Designing a minibinder for a thioredoxin-like protein

The target, a eukaryotic thioredoxin-like protein: MSYMLSHLHNGWQVDQAILSEEDRVVVIRFGHDWDPMCMKMDEVLYNIAEKVKNFAVIYLVDITQVPDFNKMYELYDPCTVMFFFRNKHIMIDLGTGNNNKINWTLEDKQEMIDIIETVYRGARKGRGLVVSPKDYSTKYRY

The starting binder, 90 residues long: MEEEIRELKRALRRAEDSGDRKEIRAMLKKIRAAARKMERLGGRASERELMAAKRAELQANFVDNKIEDRMRNRRRARGEPDDDDRRRRQ

This is the structural model for those sequences.
């Protein structure tokens, strides 16, 4: 499913993608198309892309091909999803203790739609932090 | 101008490694000021320089977010009230 989503191939394209959207959330998945965790996330992202197109755009970035952000965004997990709006990074409280990214696999399509919509609604109001409608702390606290 | 931002980013990294929050915020303020100055020179700045300024502005925003996230986690580990819940309800 990763091949069906838009890819950004260098740091310039990432910068352009984040700046080009005046009224949509830019969703970026950092990782590798061949990584099993990315494949699961990309299947969700692919299946929802049309449903969220009015308020979000989804891009994939290979962290070896585009290493520009690895140190700054601490892209050390196999799969990382981050949200941007109008050249700002938007935090979302998912209950996991990391509000800056999703670095685990979310396999539920409706839950991802709800997360993206929550980011969109809060970011449009000028918020830099939103709260997820669902708490994920019990799922990822071992 | 681009070189100035690059030097400020290096200073920010040193301050971040030391954990000196006042120095971190001072460097973030200088980075934002330099980026805005480059944007105000837009007709005389190259597209490459304008994009570098925009990336610097975004990365300064992300560093602020990292600091805030660490502070929230430290408060929660101590059992302190989460003030952000009250702000979000306003």
């Amino acid at each position: 499913m990763s091949y069906m989503l838009s890819h950004l191939h260098n740091g310039w394209q990432v910068d352009q993608a984040i700046l080009s959207e005046e009224d949509r959330v830019v969703v970026i998945r950092f990782g590798h198309d061949w990584d099993p965790m990315c494949m699961k996330m990309d299947e969700v992202l692919y299946n929802i892309a049309e449903k969220v197109k009015n308020f979000a755009v989804i891009y994939l970035v290979d962290i070896t091909q585009v290493p520009d952000f690895n140190k700054m965004y601490e892209l050390y997990d196999p799969c990382t999803v981050m949200f941007f709006f109008r050249n700002k990074h938007i935090m979302i409280d998912l209950g996991t203790g990391n509000n800056n990214k999703i670095n685990w696999t979310l396999e539920d399509k409706q839950e991802m739609i709800d997360i993206i919509e929550t980011v969109y609604r809060g970011a449009r109001k000028g918020r830099g932090l939103v709260v997820s409608p669902k708490d994920y702390s019990t799922k990822y606290r071992y | 101008m681009e070189e100035e931002i690059r030097e400020l980013k290096r200073a920010l990294r040193r301050a971040e490694d030391s954990g000196d929050r006042k120095e971190i915020r001072a460097m973030l303020k200088k980075i934002r000021a330099a980026a805005r100055k480059m944007e105000r020179l837009g007709g005389r700045a190259s597209e490459r320089e304008l994009m570098a300024a925009k990336r610097a502005e975004l990365q300064a925003n992300f560093v602020d977010n990292k600091i805030e996230d660490r502070m929230r986690n430290r408060r929660r580990a101590r059992g302190e009230p989460d003030d952000d819940d009250r702000r979000r309800r306003q």

The site runs from the target's Trp12 and Asp15, across a largely hydrophobic patch including Ile18, Met72, Tyr73 and Phe84, to His89, Asp93 and the loop bearing Asn99. The binder lays its third helix along it. All structures and outcomes here are computed predictions of binding, not measurements. Each round mutates the current lead, initially the starting binder.

Round 1 is R55E+L58F+F62N+R72V. The binder's Arg55 forms salt bridges with target Asp15 and Asp68, Leu58 and Phe62 fill the hydrophobic patch, and Arg72 pairs with target Asp93. The variant comes out far behind in the prediction, with no reliable placement. Charge reversal and disturbed packing are plausible causes, but cannot be separated.

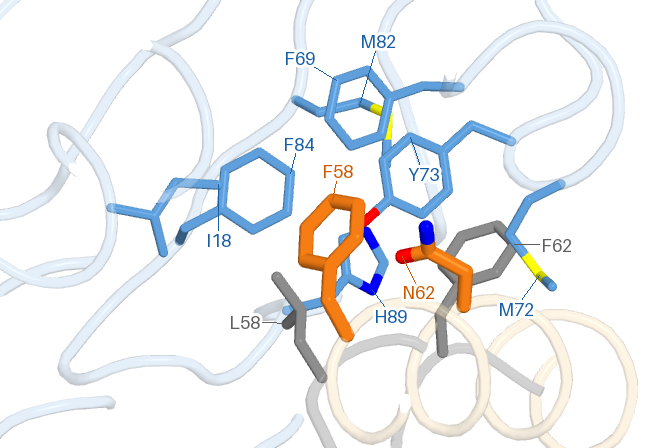
L58F and F62N overlaid on the earlier pose near target Ile18, Met72 and Phe84, with old side chains gray, new ones orange and target residues blue. Here and below, any dashes link polar atoms that lie close in one sampled model; a bond that most other predictions lack is treated as absent in the text.

Round 2 tests R55W alone. Besides its salt bridges, the binder's arginine touches target Phe69 and hydrogen-bonds to the Gly11 backbone. The prediction is about level. Tryptophan only rests against target Asp15, so the polar bonds appear dispensable, at least with a large ring in their place.

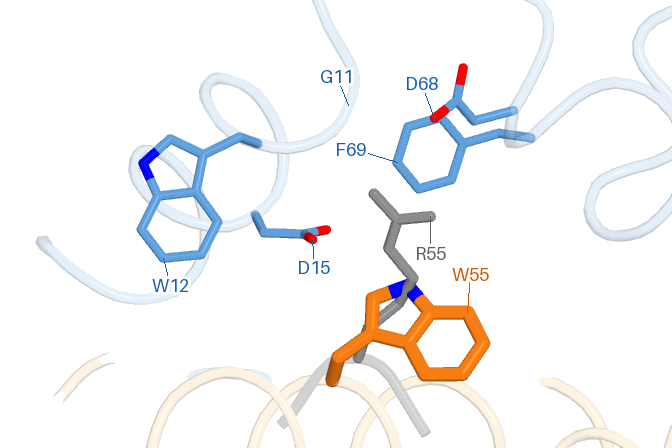
R55W beside target Gly11, Asp15, Asp68 and Phe69.

In round 3, K54E changes a binder lysine that lies against target Leu19 and bonds through its backbone to Asn87. It comes out behind. Glutamate keeps both contacts and adds a hydrogen bond to Asn87, so contacts do not explain the loss. Negative charge may be unwelcome near the target's acid-rich first helix.

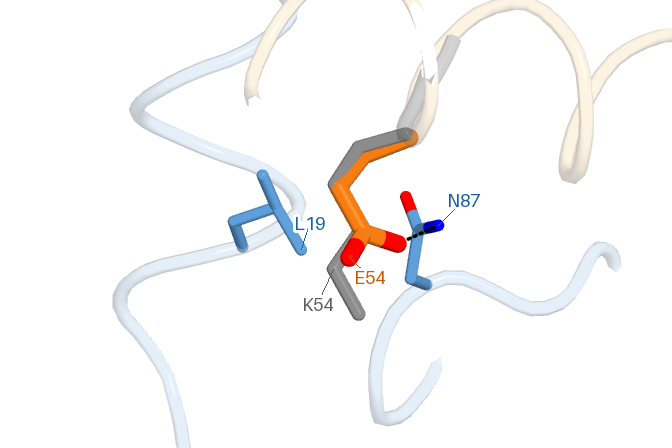
K54E with target Leu19 and Asn87.

Round 4 combines N65L+E68Y. The binder's Asn65 hydrogen-bonds to target His89 and touches Met91, which Glu68 only grazes. The result is essentially a tie. Leucine contacts target His89, Met91 and Gly128, tyrosine brushes Leu129, and binder Asn61 loses its hold on the target. Added nonpolar contact may offset the lost hydrogen bonds.

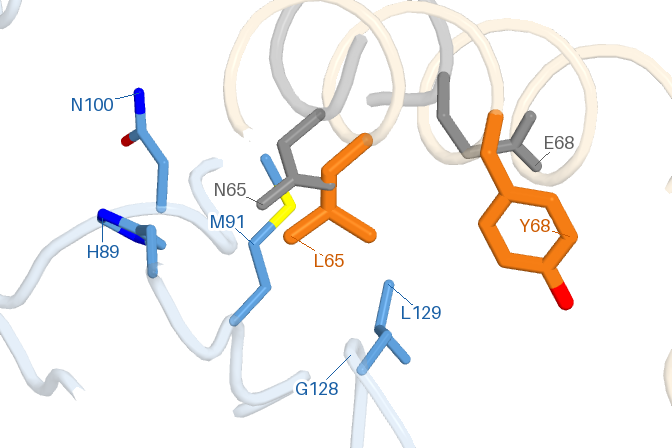
N65L and E68Y near target His89, Met91 and Leu129.

Round 5 brings R55S+K66R+D69H+R76F. Along with Arg55, this replaces the binder's Lys66 and Arg76, which pair with target Glu74 and Asp93, and Asp69, which hydrogen-bonds to target Asn99. The design falls far behind and has no dependable pose. Disturbing so many polar contacts together may be too much.

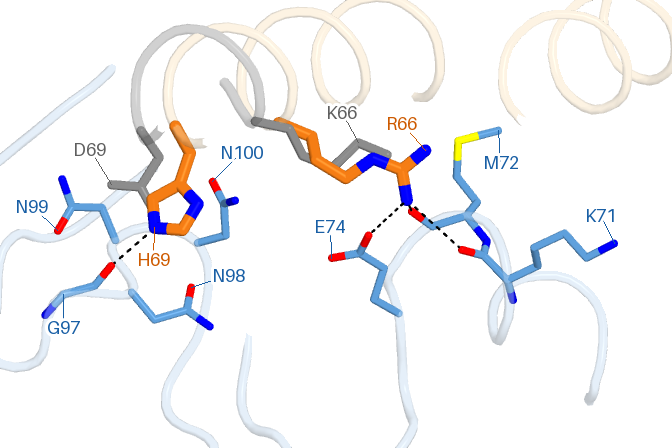
D69H and K66R near target Glu74 and Asn99.

Round 6 is E47D+E68M, at binder glutamates that lean on target Trp12 and skim Met91, respectively. The prediction hardly moves. The shorter aspartate barely reaches Trp12, while methionine settles against Met91. Either these edge contacts matter little or the changes cancel.

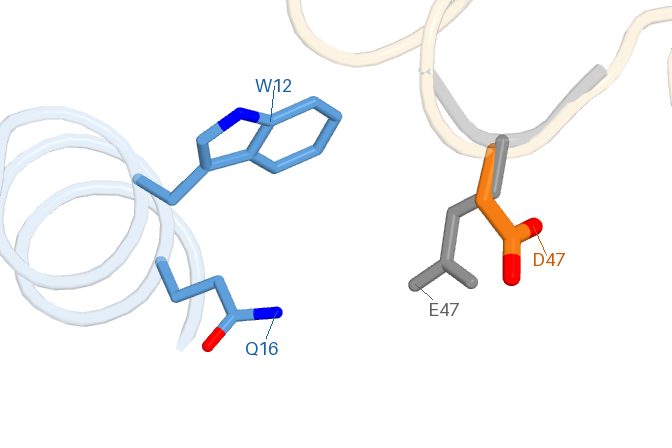
E47D beside target Trp12 and Gln16.

In round 7, R88N replaces an arginine in the binder's fourth helix that has no lasting target contact. It finishes level with the current lead. Asparagine just grazes target Asp135, probably too little to matter.

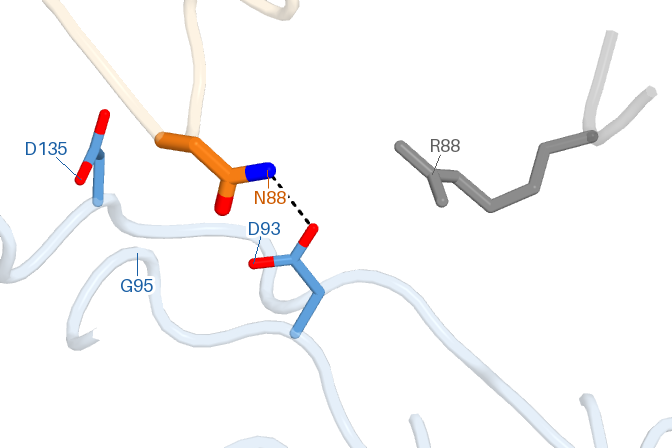
R88N near target Asp93 and Asp135, with the old binder overlaid on the new pose.

Round 8 tries M51L, where the binder's methionine lies across target Trp12, Asp15, Gln16 and Leu19. Predicted binding is about unchanged. Leucine keeps all but Leu19, suggesting that either hydrophobic side chain covers this surface adequately.

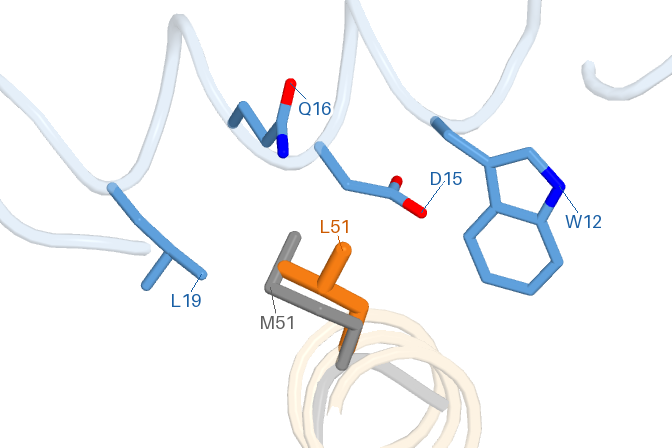
M51L against target Trp12, Asp15, Gln16 and Leu19.

Round 9 pairs E4D+N73Q. The binder's Glu4 is away from the interface, while Asn73 touches target Gly97 and hydrogen-bonds to its backbone. Again the prediction is level. Glutamine retains the hydrogen bond, so either amide seems to serve.

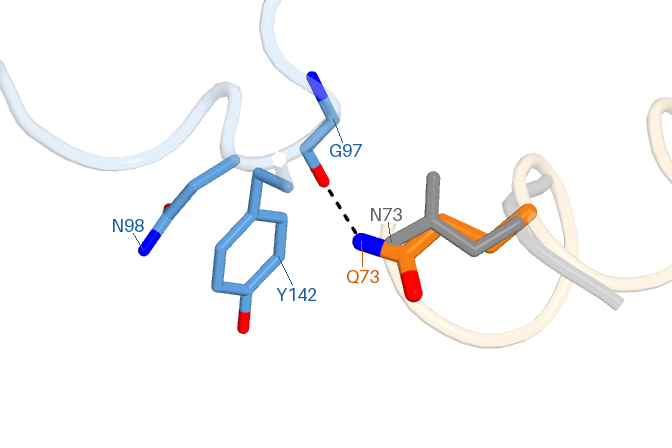
N73Q near target Gly97 and Asn98.

Round 10 makes R55H+K66V, changing the binder residues that pair with target Asp15, Asp68 and Glu74. This comes out far behind, and no trustworthy pose emerges. Since R55W was tolerated, losing the arginine's charge is not explanation enough. Histidine may fit poorly, Lys66 may be important, or both.

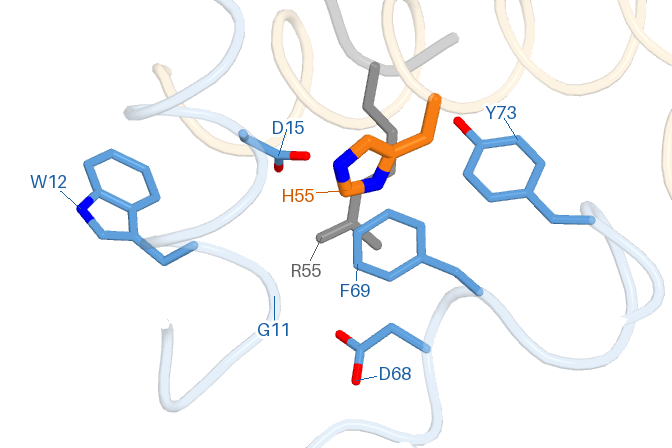
R55H overlaid on the earlier pose, near target Asp15, Asp68 and Phe69.

In round 11, Q59D shortens a binder side chain resting on target Met72 and gives it a negative charge. It comes out ahead in the prediction and becomes the current lead. Aspartate still touches Met72. Binder Val63 now reaches Met72 too, and Asp69 reaches target Met91, while Leu58 leaves target His89. The helix may seat better, though Val63 made the same contact in round 3 without a gain.

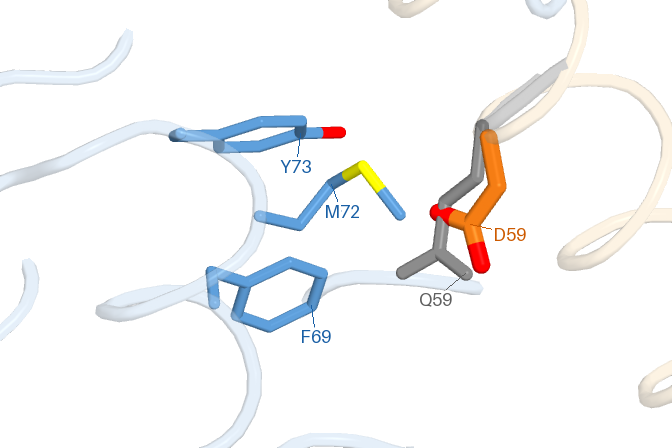
Q59D beside target Phe69, Met72 and Tyr73.

Round 12 adds A56L+D83E, in the binder's third and fourth helices, where neither residue holds a target contact. The pair moves ahead, and both mutations are kept. The new residues also stay clear of the target, so contacts give no explanation. Steadier helices are one possibility, as glutamate suits a helix better than aspartate.

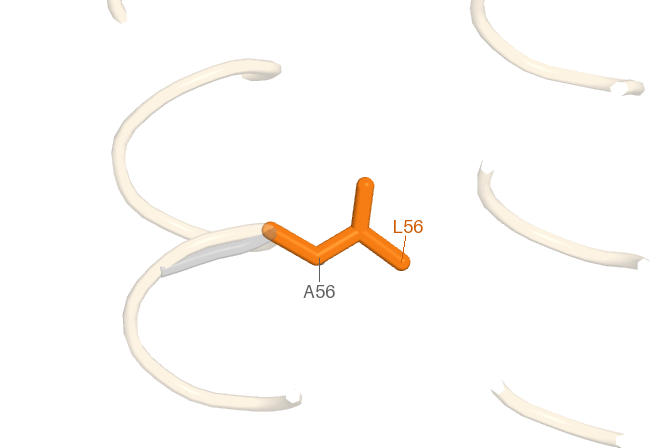
A56L, with no target residue close enough to draw.

Round 13 tests N65Q, lengthening the binder amide that hydrogen-bonds to target His89 and touches Met91. The variant comes out behind. Glutamine preserves those interactions, but binder Asn61 loses its bond to the His89 backbone, and Glu68 and Asp69 leave Met91. The longer side chain may displace its neighbors, although the Asn61 bond also vanished in round 4 at no net cost.

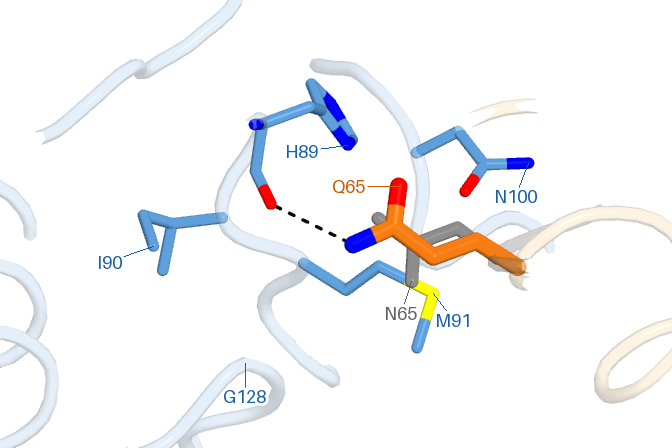
N65Q with target His89 and Met91.

Round 14 is M1P+R32E+D64N+D69T. Of these binder residues, only Asp69 engages the target, touching Met91 and hydrogen-bonding to Asn99. The prediction puts this design ahead, and all four mutations carry forward. Threonine lies against target Asn99 and hydrogen-bonds to Asn100, while the others remain off the interface. A small neutral hydroxyl may suit this loop, but its share of the gain is unknown.

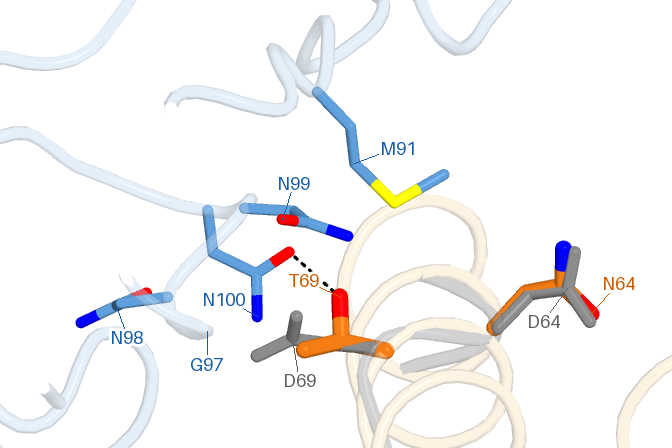
D69T and D64N, with target Met91, Asn99 and Asn100.

Round 15 applies E32R+L56A+D59Q+T69D, restoring starting residues. The binder's Glu32 and Leu56 make no target contact, Asp59 touches target Met72, and Thr69 bonds to target Asn100. The result is far behind the current lead. Asp69 regains its bonds to target Asn99, but binder Arg72 loses target Asp93 and Asn73 no longer rests on Gly97. This supports the earlier gains as a group without ranking them.

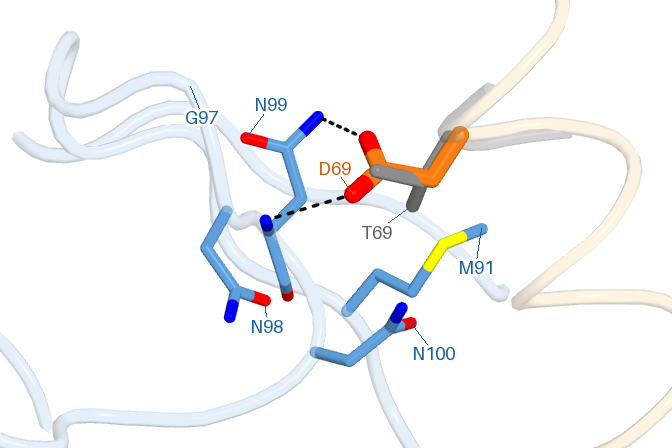
T69D near target Gly97, Asn99 and Asn100.

Round 16 combines D59H+N64I, changing the binder's aspartate on target Met72 and an asparagine with no target contact. It falls behind in the prediction. Histidine still touches Met72 and isoleucine finds no partner, while binder Val63 loses Met72 and Asn61 loses target Lys88. A preference for a short acidic residue at 59 would fit round 11, but N64I could also contribute.

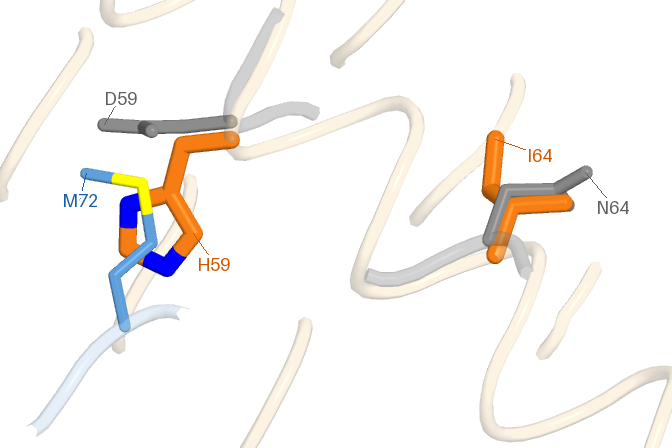
D59H and N64I, with target Met72.

Round 17 makes L58W+F62Q. The binder's Leu58 sits against target Ile18, Phe84, Asn87 and Lys88, and Phe62 against Met72, Tyr73, Met82, His89 and Asn100. The variant comes out far behind. Tryptophan shifts toward target Asp15 and Leu19 and loses Phe84, while glutamine gives up Met82 and Asn100. Their new hydrogen bonds, to target Asn87 and His89, apparently cannot replace well-fitted hydrophobic packing.

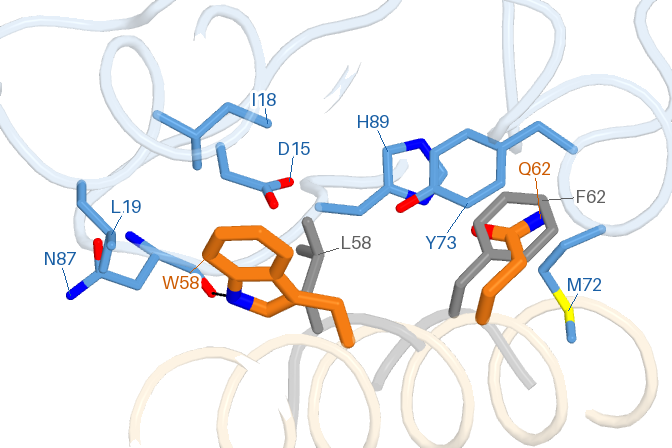
L58W and F62Q among target Ile18, Leu19, Met72, Tyr73 and His89.

The best design is the one from round 14, carrying M1P+R32E+A56L+Q59D+D64N+D69T+D83E. It comes out far ahead of the start, with a confidently predicted interface.

Its sequence: PEEEIRELKRALRRAEDSGDRKEIRAMLKKIEAAARKMERLGGRASERELMAAKRLELDANFVNNKIETRMRNRRRARGEPDEDDRRRRQ

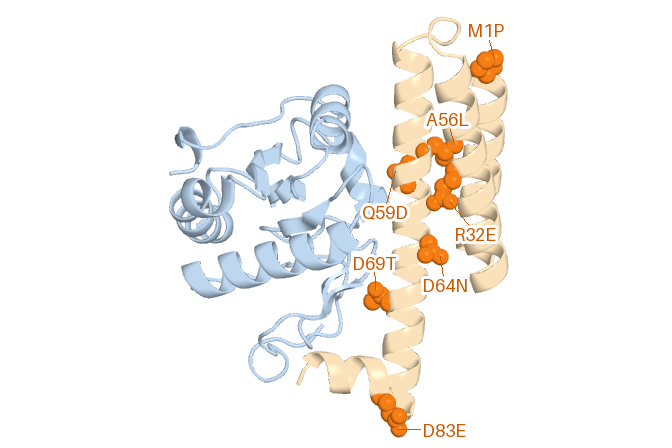
The final complex, with the target pale blue, the binder pale orange and side chains that differ from the start as orange spheres.

For this target, the predictions favor a helix with a hydrophobic center: a medium aliphatic residue at binder position 58 against target Ile18 and Phe84, and an aromatic ring at 62 against Met72, Tyr73 and Met82. Those positions were only changed together, so their separate weights are unknown. Around them, the favored binder residues are methionine or leucine at 51, lysine at 54, arginine or tryptophan at 55, aspartate at 59 and asparagine at 65. Threonine at 69 belongs to the best combination, and either amide serves at 73. The binder's Lys66, Arg72 and Arg76 meet target Glu74 and Asp93 and seem worth keeping, though none was tested alone.

The predictions argue against glutamate at binder position 54, glutamine at 65, a bulkier residue at 58 combined with a polar one at 62, and replacing several salt-bridging residues at once. An extra hydrogen bond does not ensure better predicted binding, and positions that never touch the target can still matter.